The target was 1,4-dihydroxy-2-naphthoyl-CoA hydrolase from Planctomycetota.

Target sequence: MPFPFETLRRVEFRDTDAAGIMHFSVYFTFMEEAEHEMLRSVGLSVYMEHEGAALSWPRVSVNCDYSKAVKFEDEIRIEAGLERIGNRSATYLFRFSRGEEVVATGRITSVCCRLEHDQPPRSQPIPAAIAARLAPLVMSE

Starting minibinder sequence: EGVEEVYVRSKDGRLFRLVITRHPEADDPNRKYTVLIFDEDDGSERVKVASEAEVRAIIRALAQ

Predicted complex (target, then binder):
């Protein structure tokens, strides 16, 4: 299954521990940044709105499986796509590579919620216009 | 703008939500539409690229 989007990150000093190894938590920051870049590539903003209300996408599950350490100044290719789009949710898949070597694989699942004044976010169906923009990012079998 | 939302209820009571995007710029008549099909009750989804006739057939099939 080809990924519809990719981006690059260089491991910077701020990303590493004292041994120069990238801290495990940096992968989650990279995944979120790659997700946002991918959304922009289909004309969506991090700040999505529907019918005058802001939408939020709280994370209900995040994970990353690490297979190889990466270090200061390594260049990491991040491939991203939608593994699945549901009526109210989206699951993003991320593959991290150094050259031809896969070093990690991650997933983020988020739920489409409407923000309301003085009330907890409420889940809702992904608005049709947004779902249509996301469709090209869905990884086909 | 070329995006429609259609709800289809089957005879057994299942509700499907379709998000249909029209692609007037496509040269291939078999690729004029993209259809997202959600089973609203369980969140299942499918993505299909389709002709107008196929979109009508999908709606007809789901209504069964």
């Amino acid at each position: 299954m080809p990924f519809p989007f990719e981006t690059l990150r260089r491991v910077e000093f701020r990303d590493t521990d004292a041994a120069g190894i990238m801290h495990f938590s940096v992968y989650f920051t990279f995944m979120e940044e790659a997700e946002h870049e991918m959304l922009r590539s289909v004309g969506l903003s991090v700040y999505m709105e529907h019918e005058g209300a802001a939408l939020s996408w709280p994370r209900v599950s995040v994970n990353c499986d690490y297979s190889k350490a990466v270090k200061f100044e390594d260049e990491i290719r991040i491939e991203a796509g939608l593994e699945r789009i549901g009526n109210r949710s989206a699951t993003y898949l991320f593959r991290f590579s150094r050259g031809e070597e896969v070093v990690a694989t991650g997933r983020i699942t988020s739920v489409c919620c409407r923000l309301e004044h003085d009330q907890p976010p409420r889940s809702q169906p992904i608005p049709a216009a947004i779902a249509a923009r996301l469709a090209p990012l869905v990884m086909s079998e | 703008e070329g995006v429609e939302e259609v709800y289809v209820r089957s005879k057994d009571g299942r509700l499907f939500r379709l998000v249909i995007t029209r692609h007037p710029e496509a040269d291939d008549p078999n690729r004029k539409y993209t259809v997202l099909i959600f089973d609203e009750d369980d969140g299942s989804e499918r993505v299909k690229v389709a002709s107008e006739a196929e979109v009508r057939a999908i709606i007809r099939a789901l209504a069964q």

Every structure and every effect on binding described here was predicted by computation, and none was measured.

The first design replaced the binder's R17 with threonine (R17→T) and underperformed its parent, the starting sequence, in silico. From the second strand, R17 had hydrogen-bonded to target N87 and to the backbone of target I126. The variant could not be placed reliably on the target, perhaps because threonine was too short to reach those partners.

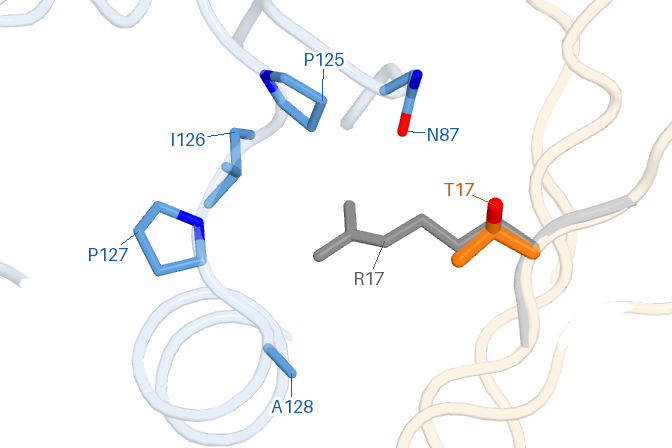
R17→T overlaid on the parent's pose near target N87 and I126, with the old side chain in gray, the new one in orange and target residues in blue. Throughout, dashed lines are the polar contacts of just the one model drawn; some don't hold up in repeat predictions, and the text doesn't count them.

F38→M, on the binder's third strand, also underperformed. The phenyl ring had rested against target I85, G86 and N87, where a strand runs into a loop, and with methionine no dependable pose emerged. Glycine leaves the backbone accessible, so a flat, rigid ring may have covered this patch better than a flexible chain could.

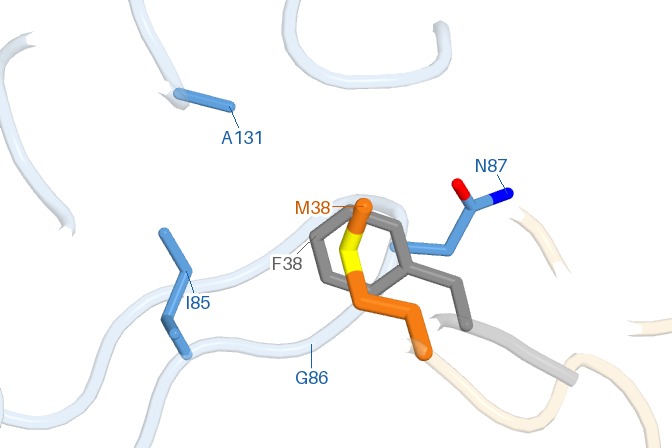
F38→M beside target I85, G86, N87 and A131.

A design combining R17→Y, V19→E, L36→F and F38→T underperformed the parent. Along with the contacts of R17 and F38, it altered the side chains facing a target helix, where V19 had met A128 and L36 had met A131 and A135. Its placement was uncertain, and the loss could not be assigned to any one replacement.

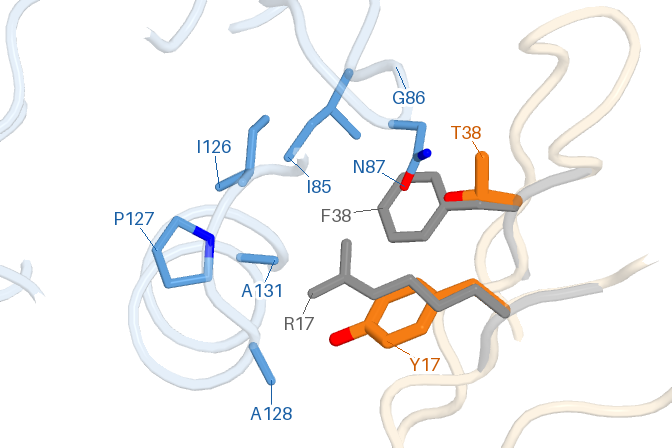
R17→Y and F38→T superimposed on the parent's pose, with target I85, G86, N87 and I126.

With V47→L, on the fourth strand, the binder performed about level with the parent, and the replacement was not kept. Leucine lay against target V138 as valine had, while binder E5 lost its contact with target A128. The extra carbon apparently added little to an existing hydrophobic contact.

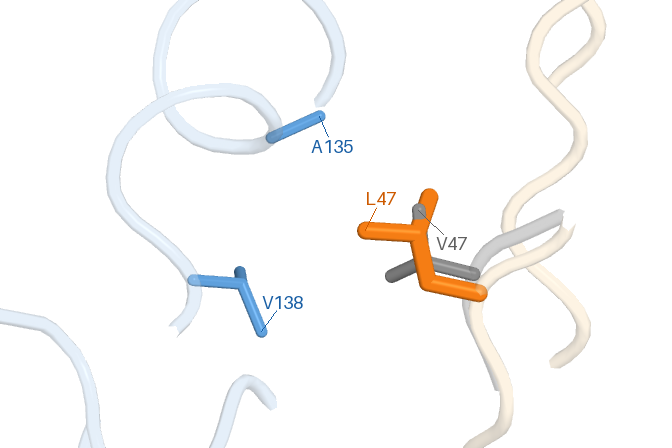
V47→L near target A135 and V138.

V19→D underperformed in silico. Valine had given the second strand a nonpolar contact with target A128, and the aspartate variant found no convincing position. A carboxylate pressed against an alanine methyl group would give up water without gaining a polar partner, a plausible reason for the decline.

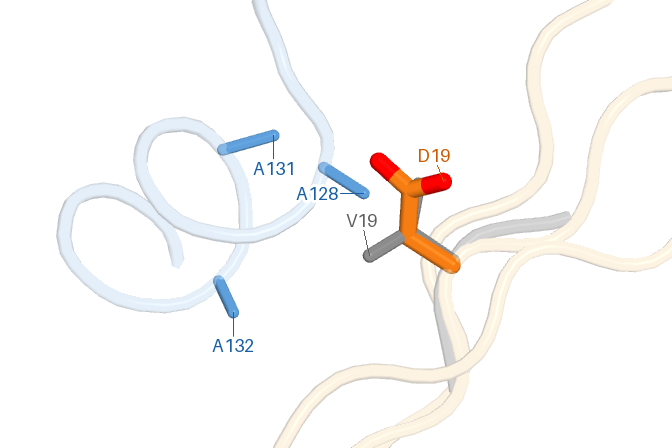
V19→D laid onto the parent's pose, facing target A128, A131 and A132.

Next came F38→Y, which underperformed the parent. Tyrosine retained the ring that had covered target I85, G86 and N87, yet the complex was no longer predicted with confidence. The patch may have offered neither room nor a partner for the added hydroxyl. Taken with the methionine result, this suggested a need for both ring shape and a nonpolar tip.

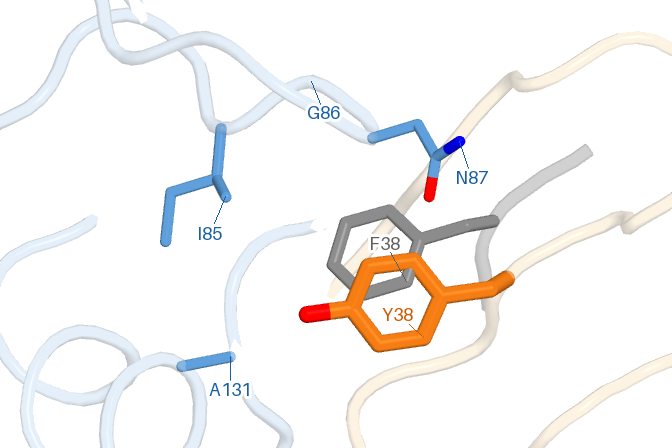
F38→Y alongside target I85, G86, N87 and A131.

Made together, V3→K, R17→N, L36→I and E45→A underperformed. In the parent, V3 had touched target A128 and A132, L36 had sat against the same helix, R17 had supplied its hydrogen bonds, and E45 had formed a salt bridge with target R84. No trustworthy pose showed what took their place. Shortening R17 or bringing a charge up to the alanines could each have hurt, but the effects were not separable.

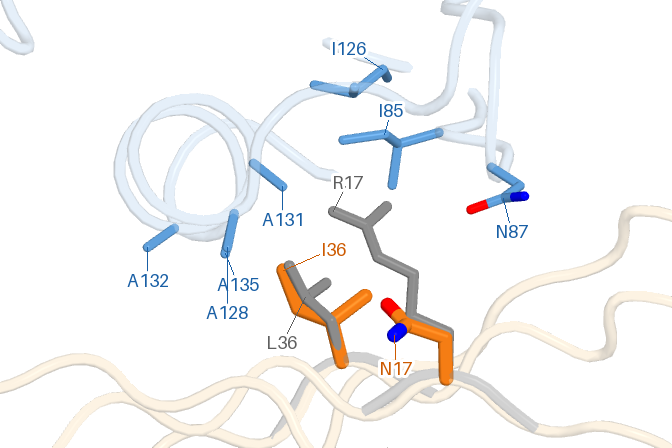
R17→N and L36→I on the parent's pose, among target N87, I126, A131 and A135.

G43→N, on the fourth strand, outperformed the parent in silico and was carried forward. Position 43 itself hardly engaged the target: glycine had grazed R84, G86 and N87, and asparagine only grazed R84 and G86. The gains appeared at neighboring binder D42, which formed a salt bridge with target R84, settled against G86 and hydrogen-bonded to the backbone of N87. Binder E5 meanwhile eased away from target A128. Replacing a flexible glycine may have favored a local backbone shape that presented D42 to the target loop.

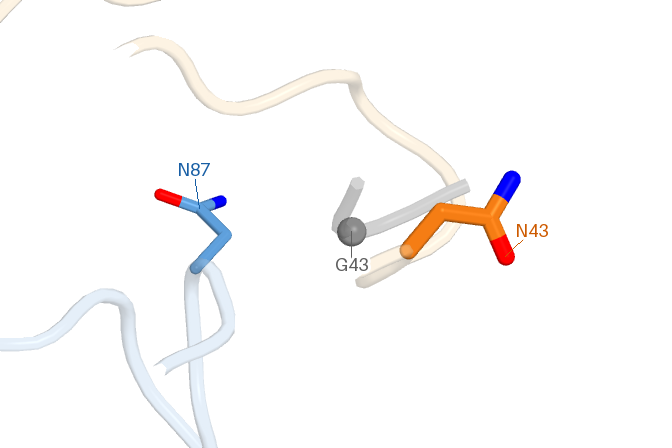
G43→N next to target N87.

Against this new parent, R17→E with V19→P underperformed by a wide margin. The side chains that had met target N87, I126 and A128 were gone, and the binder had no reliable placement. Glutamate cannot donate hydrogen bonds as arginine does, and proline lacks the backbone NH used in strand pairing, so either could have been responsible.

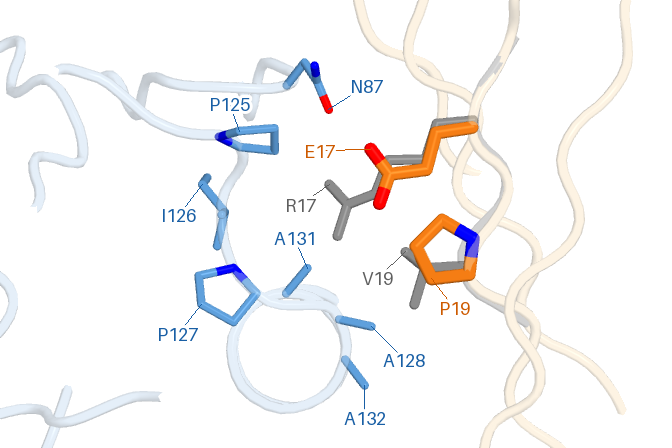
R17→E and V19→P overlaid on the parent's pose by target N87, I126 and A128.

The pair E5→H and V19→L also underperformed heavily. Binder E5 had only brushed target A128, whereas V19 had sat firmly against it, and the variant's pose was unresolved. Leucine is nonpolar like valine but reaches farther and might have crowded the helix, although a contribution from the histidine could not be excluded.

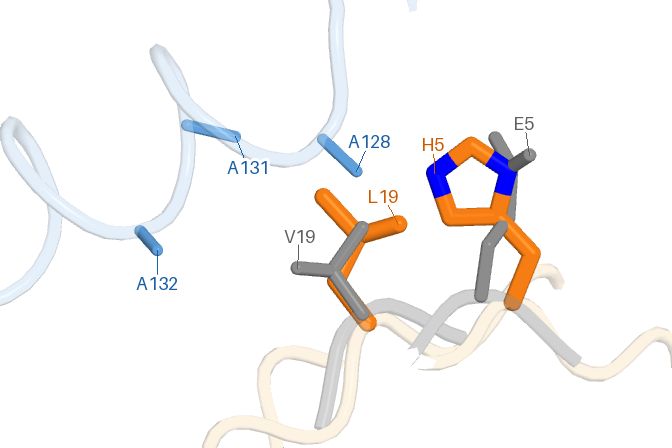
V19→L and E5→H with target A128, A131 and A132.

A design carrying R17→E, L36→P, F38→V and D42→N greatly underperformed the parent. Binder D42 had paired with target R84, lain against G86 and R88, and hydrogen-bonded to S89 and the backbones of N87 and R88. Asparagine removed the charge from that network, while the other replacements reversed the charge at 17, put proline in a strand and removed the ring at 38. With no credible complex to inspect, all remained possible causes.

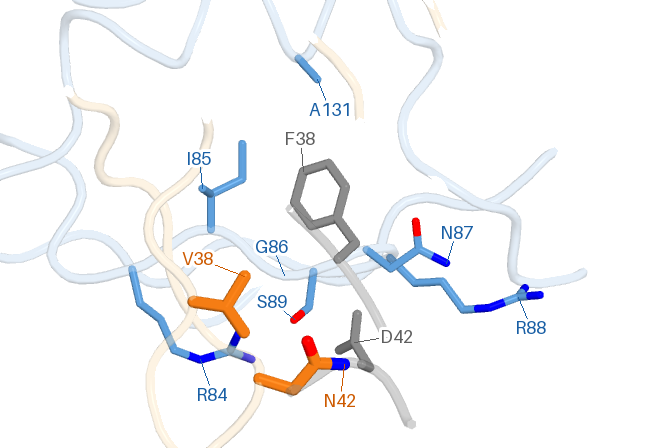
D42→N and F38→V superimposed on the parent's pose along target R84 through S89.

F38→Y was tried again, now in the parent containing N43, and again underperformed. Phenylalanine had still covered target I85, G86 and N87, and tyrosine once more left the docking uncertain. The added D42 contacts were apparently not enough to make the hydroxyl tolerable.

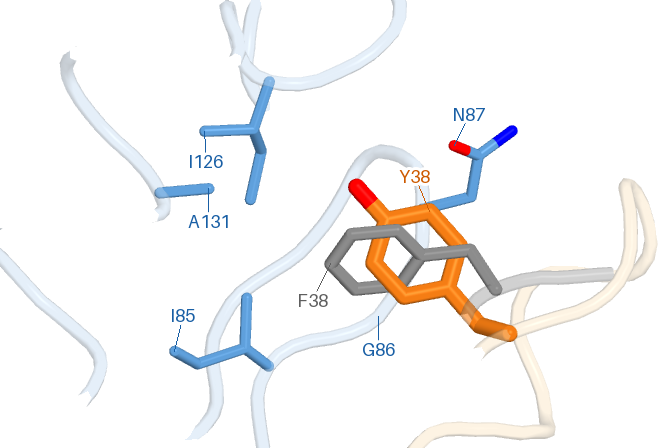
F38→Y near target I85, G86, N87 and I126.

On its own, V19→M underperformed severely in silico. The compact contact between valine and target A128 gave way to an ill-defined pose. Since both aspartate and methionine had fared poorly as single replacements, hydrophobicity alone seemed insufficient. The position probably called for a side chain that was also short and β-branched, a shape well suited to a strand lying close to a helix.

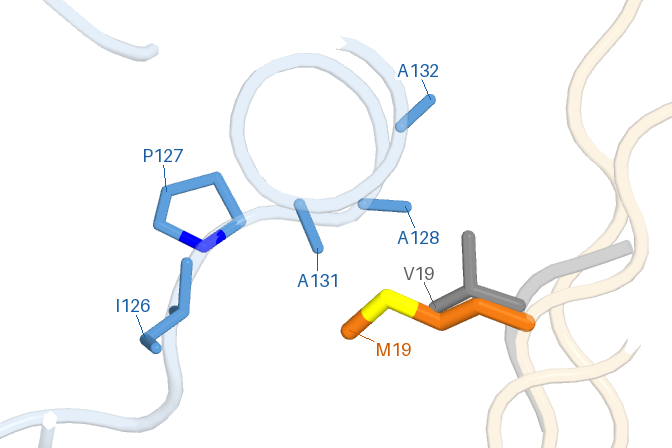
V19→M facing target A128, A131 and A132.

T34→M together with S44→E strongly underperformed the parent. Binder T34 had made only glancing contact with target A135, and S44 had leaned on target R84. Although glutamate might in principle have paired with that arginine, no dependable complex was obtained. Either larger side chain could have obstructed the binder's approach, but the contacts did not settle the cause.

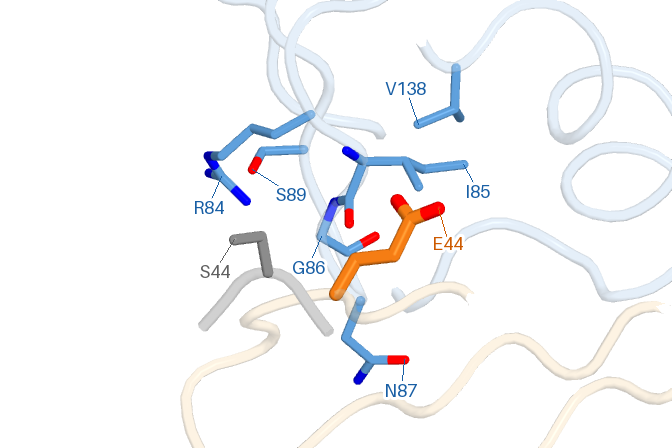
S44→E laid onto the parent's pose near target R84, I85 and G86.

S44→G together with E45→R outperformed the parent by a wide margin, and both were kept. Where serine had leaned on target R84, G44 made a backbone-to-backbone hydrogen bond with target I85. E45 had by then only skimmed I85, and R45 made no lasting contact. Binder R46 now lay against target A135 and hydrogen-bonded to the backbones of A135 and V138, while binder D42 stopped packing against target R88 and binder V47 left target V138. Removing the side chain at 44 may have let the fourth strand move close enough to pair with the target strand, though neither replacement was tested alone.

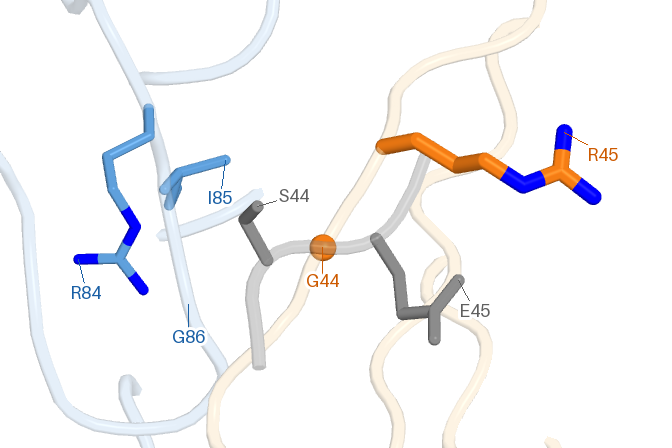
S44→G and E45→R beside target R84, I85 and G86.

The combination of T21→V, D27→K, L36→I and R46→I outperformed in silico and became the parent. V21 rested on target A132, which threonine had scarcely reached. I36 kept leucine's contacts with target A131 and A135, and I46 stayed against target A135 and V138 while giving up arginine's hydrogen bonds. Loop position 27 had no stable target contact before or after. Nonpolar, β-branched side chains plausibly suited both the binder's strands and this alanine-rich surface, but the gain belonged to the set as a whole. L36→I had also appeared in an underperforming combination, a reminder of how little a group's outcome says about each member.

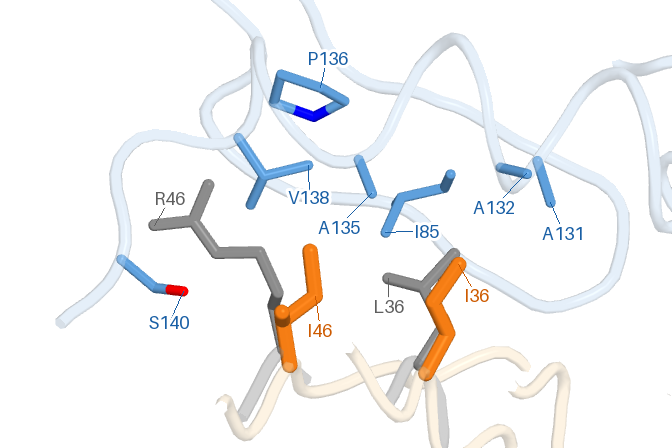
R46→I and L36→I with target A131, A132, A135 and V138.

With R17→S, V19→S, I36→M and F38→V, the design underperformed drastically. The parent had used R17 at target N87 and I126, V19 and I36 along the target helix, and F38 across target I85, G86, N87 and now A131. The variant could not be positioned with any certainty. Smaller residues at 17, 19 and 38 probably left much of that surface uncovered, while the effect of methionine remained unknown.

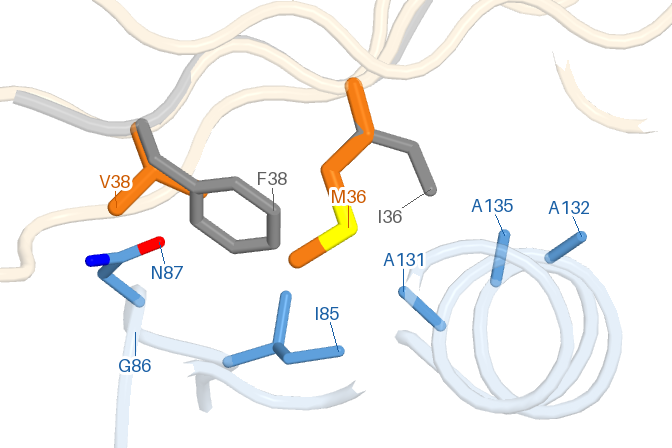
F38→V and I36→M overlaid on the parent's pose near target I85, G86, N87, A131 and A135.

E4→R, F16→Y, H23→V and I46→V together roughly matched the parent and were not adopted. Binder positions 4, 16 and 23 had no persistent target contact in either form. V46 still met target V138 but no longer A135. Elsewhere, binder E5 regained contact with target A128, and binder D42 lost its salt bridge with target R84. These shifts may have been minor or may have offset one another.

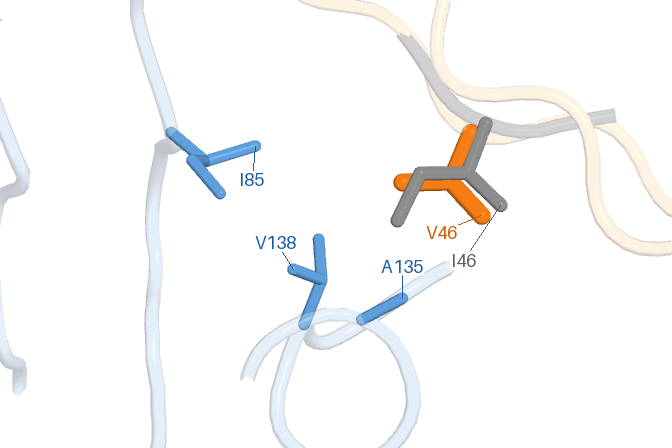
I46→V near target I85, A135 and V138.

The best design overall carried T21→V, D27→K, L36→I, G43→N, S44→G, E45→R and R46→I. It far outperformed the starting sequence in silico, and its interface was predicted with confidence.

Final sequence: EGVEEVYVRSKDGRLFRLVIVRHPEAKDPNRKYTVIIFDEDDNGRIVKVASEAEVRAIIRALAQ

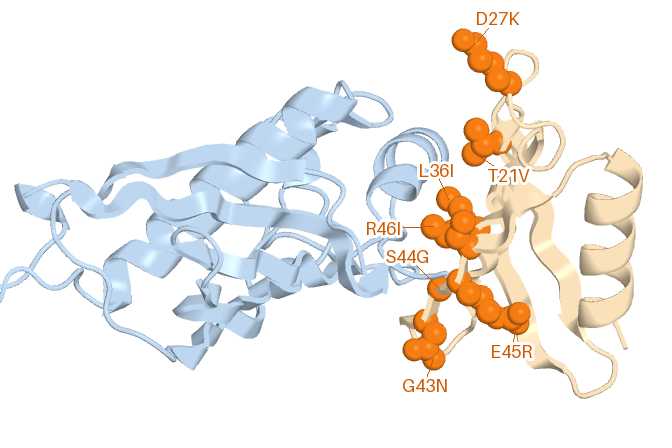
The whole final complex, with the target in pale blue, the binder in pale orange and the side chains that differ from the start as orange spheres.

Against target A128, A131, A132, A135 and V138, the predictions favored compact nonpolar side chains: valine at binder positions 3, 19 and 21, and isoleucine at 36 and 46. Of these, only V19 was supported by single replacements. They also favored phenylalanine at 38 to cover target I85 through N87, and arginine at 17 to reach target N87 and the I126 backbone. On the fourth strand, the preferred arrangement had D42 engaging target R84 and the G86 to S89 stretch, asparagine beside it at 43, and glycine at 44, introduced along with R45, bonding to the backbone of target I85.

Predicted binding suffered with threonine at 17, with a charged or longer side chain at 19, and with even methionine or tyrosine at 38. Prolines in the strands and glutamate at 44 also looked worth avoiding, although they were seen only in combination with other replacements.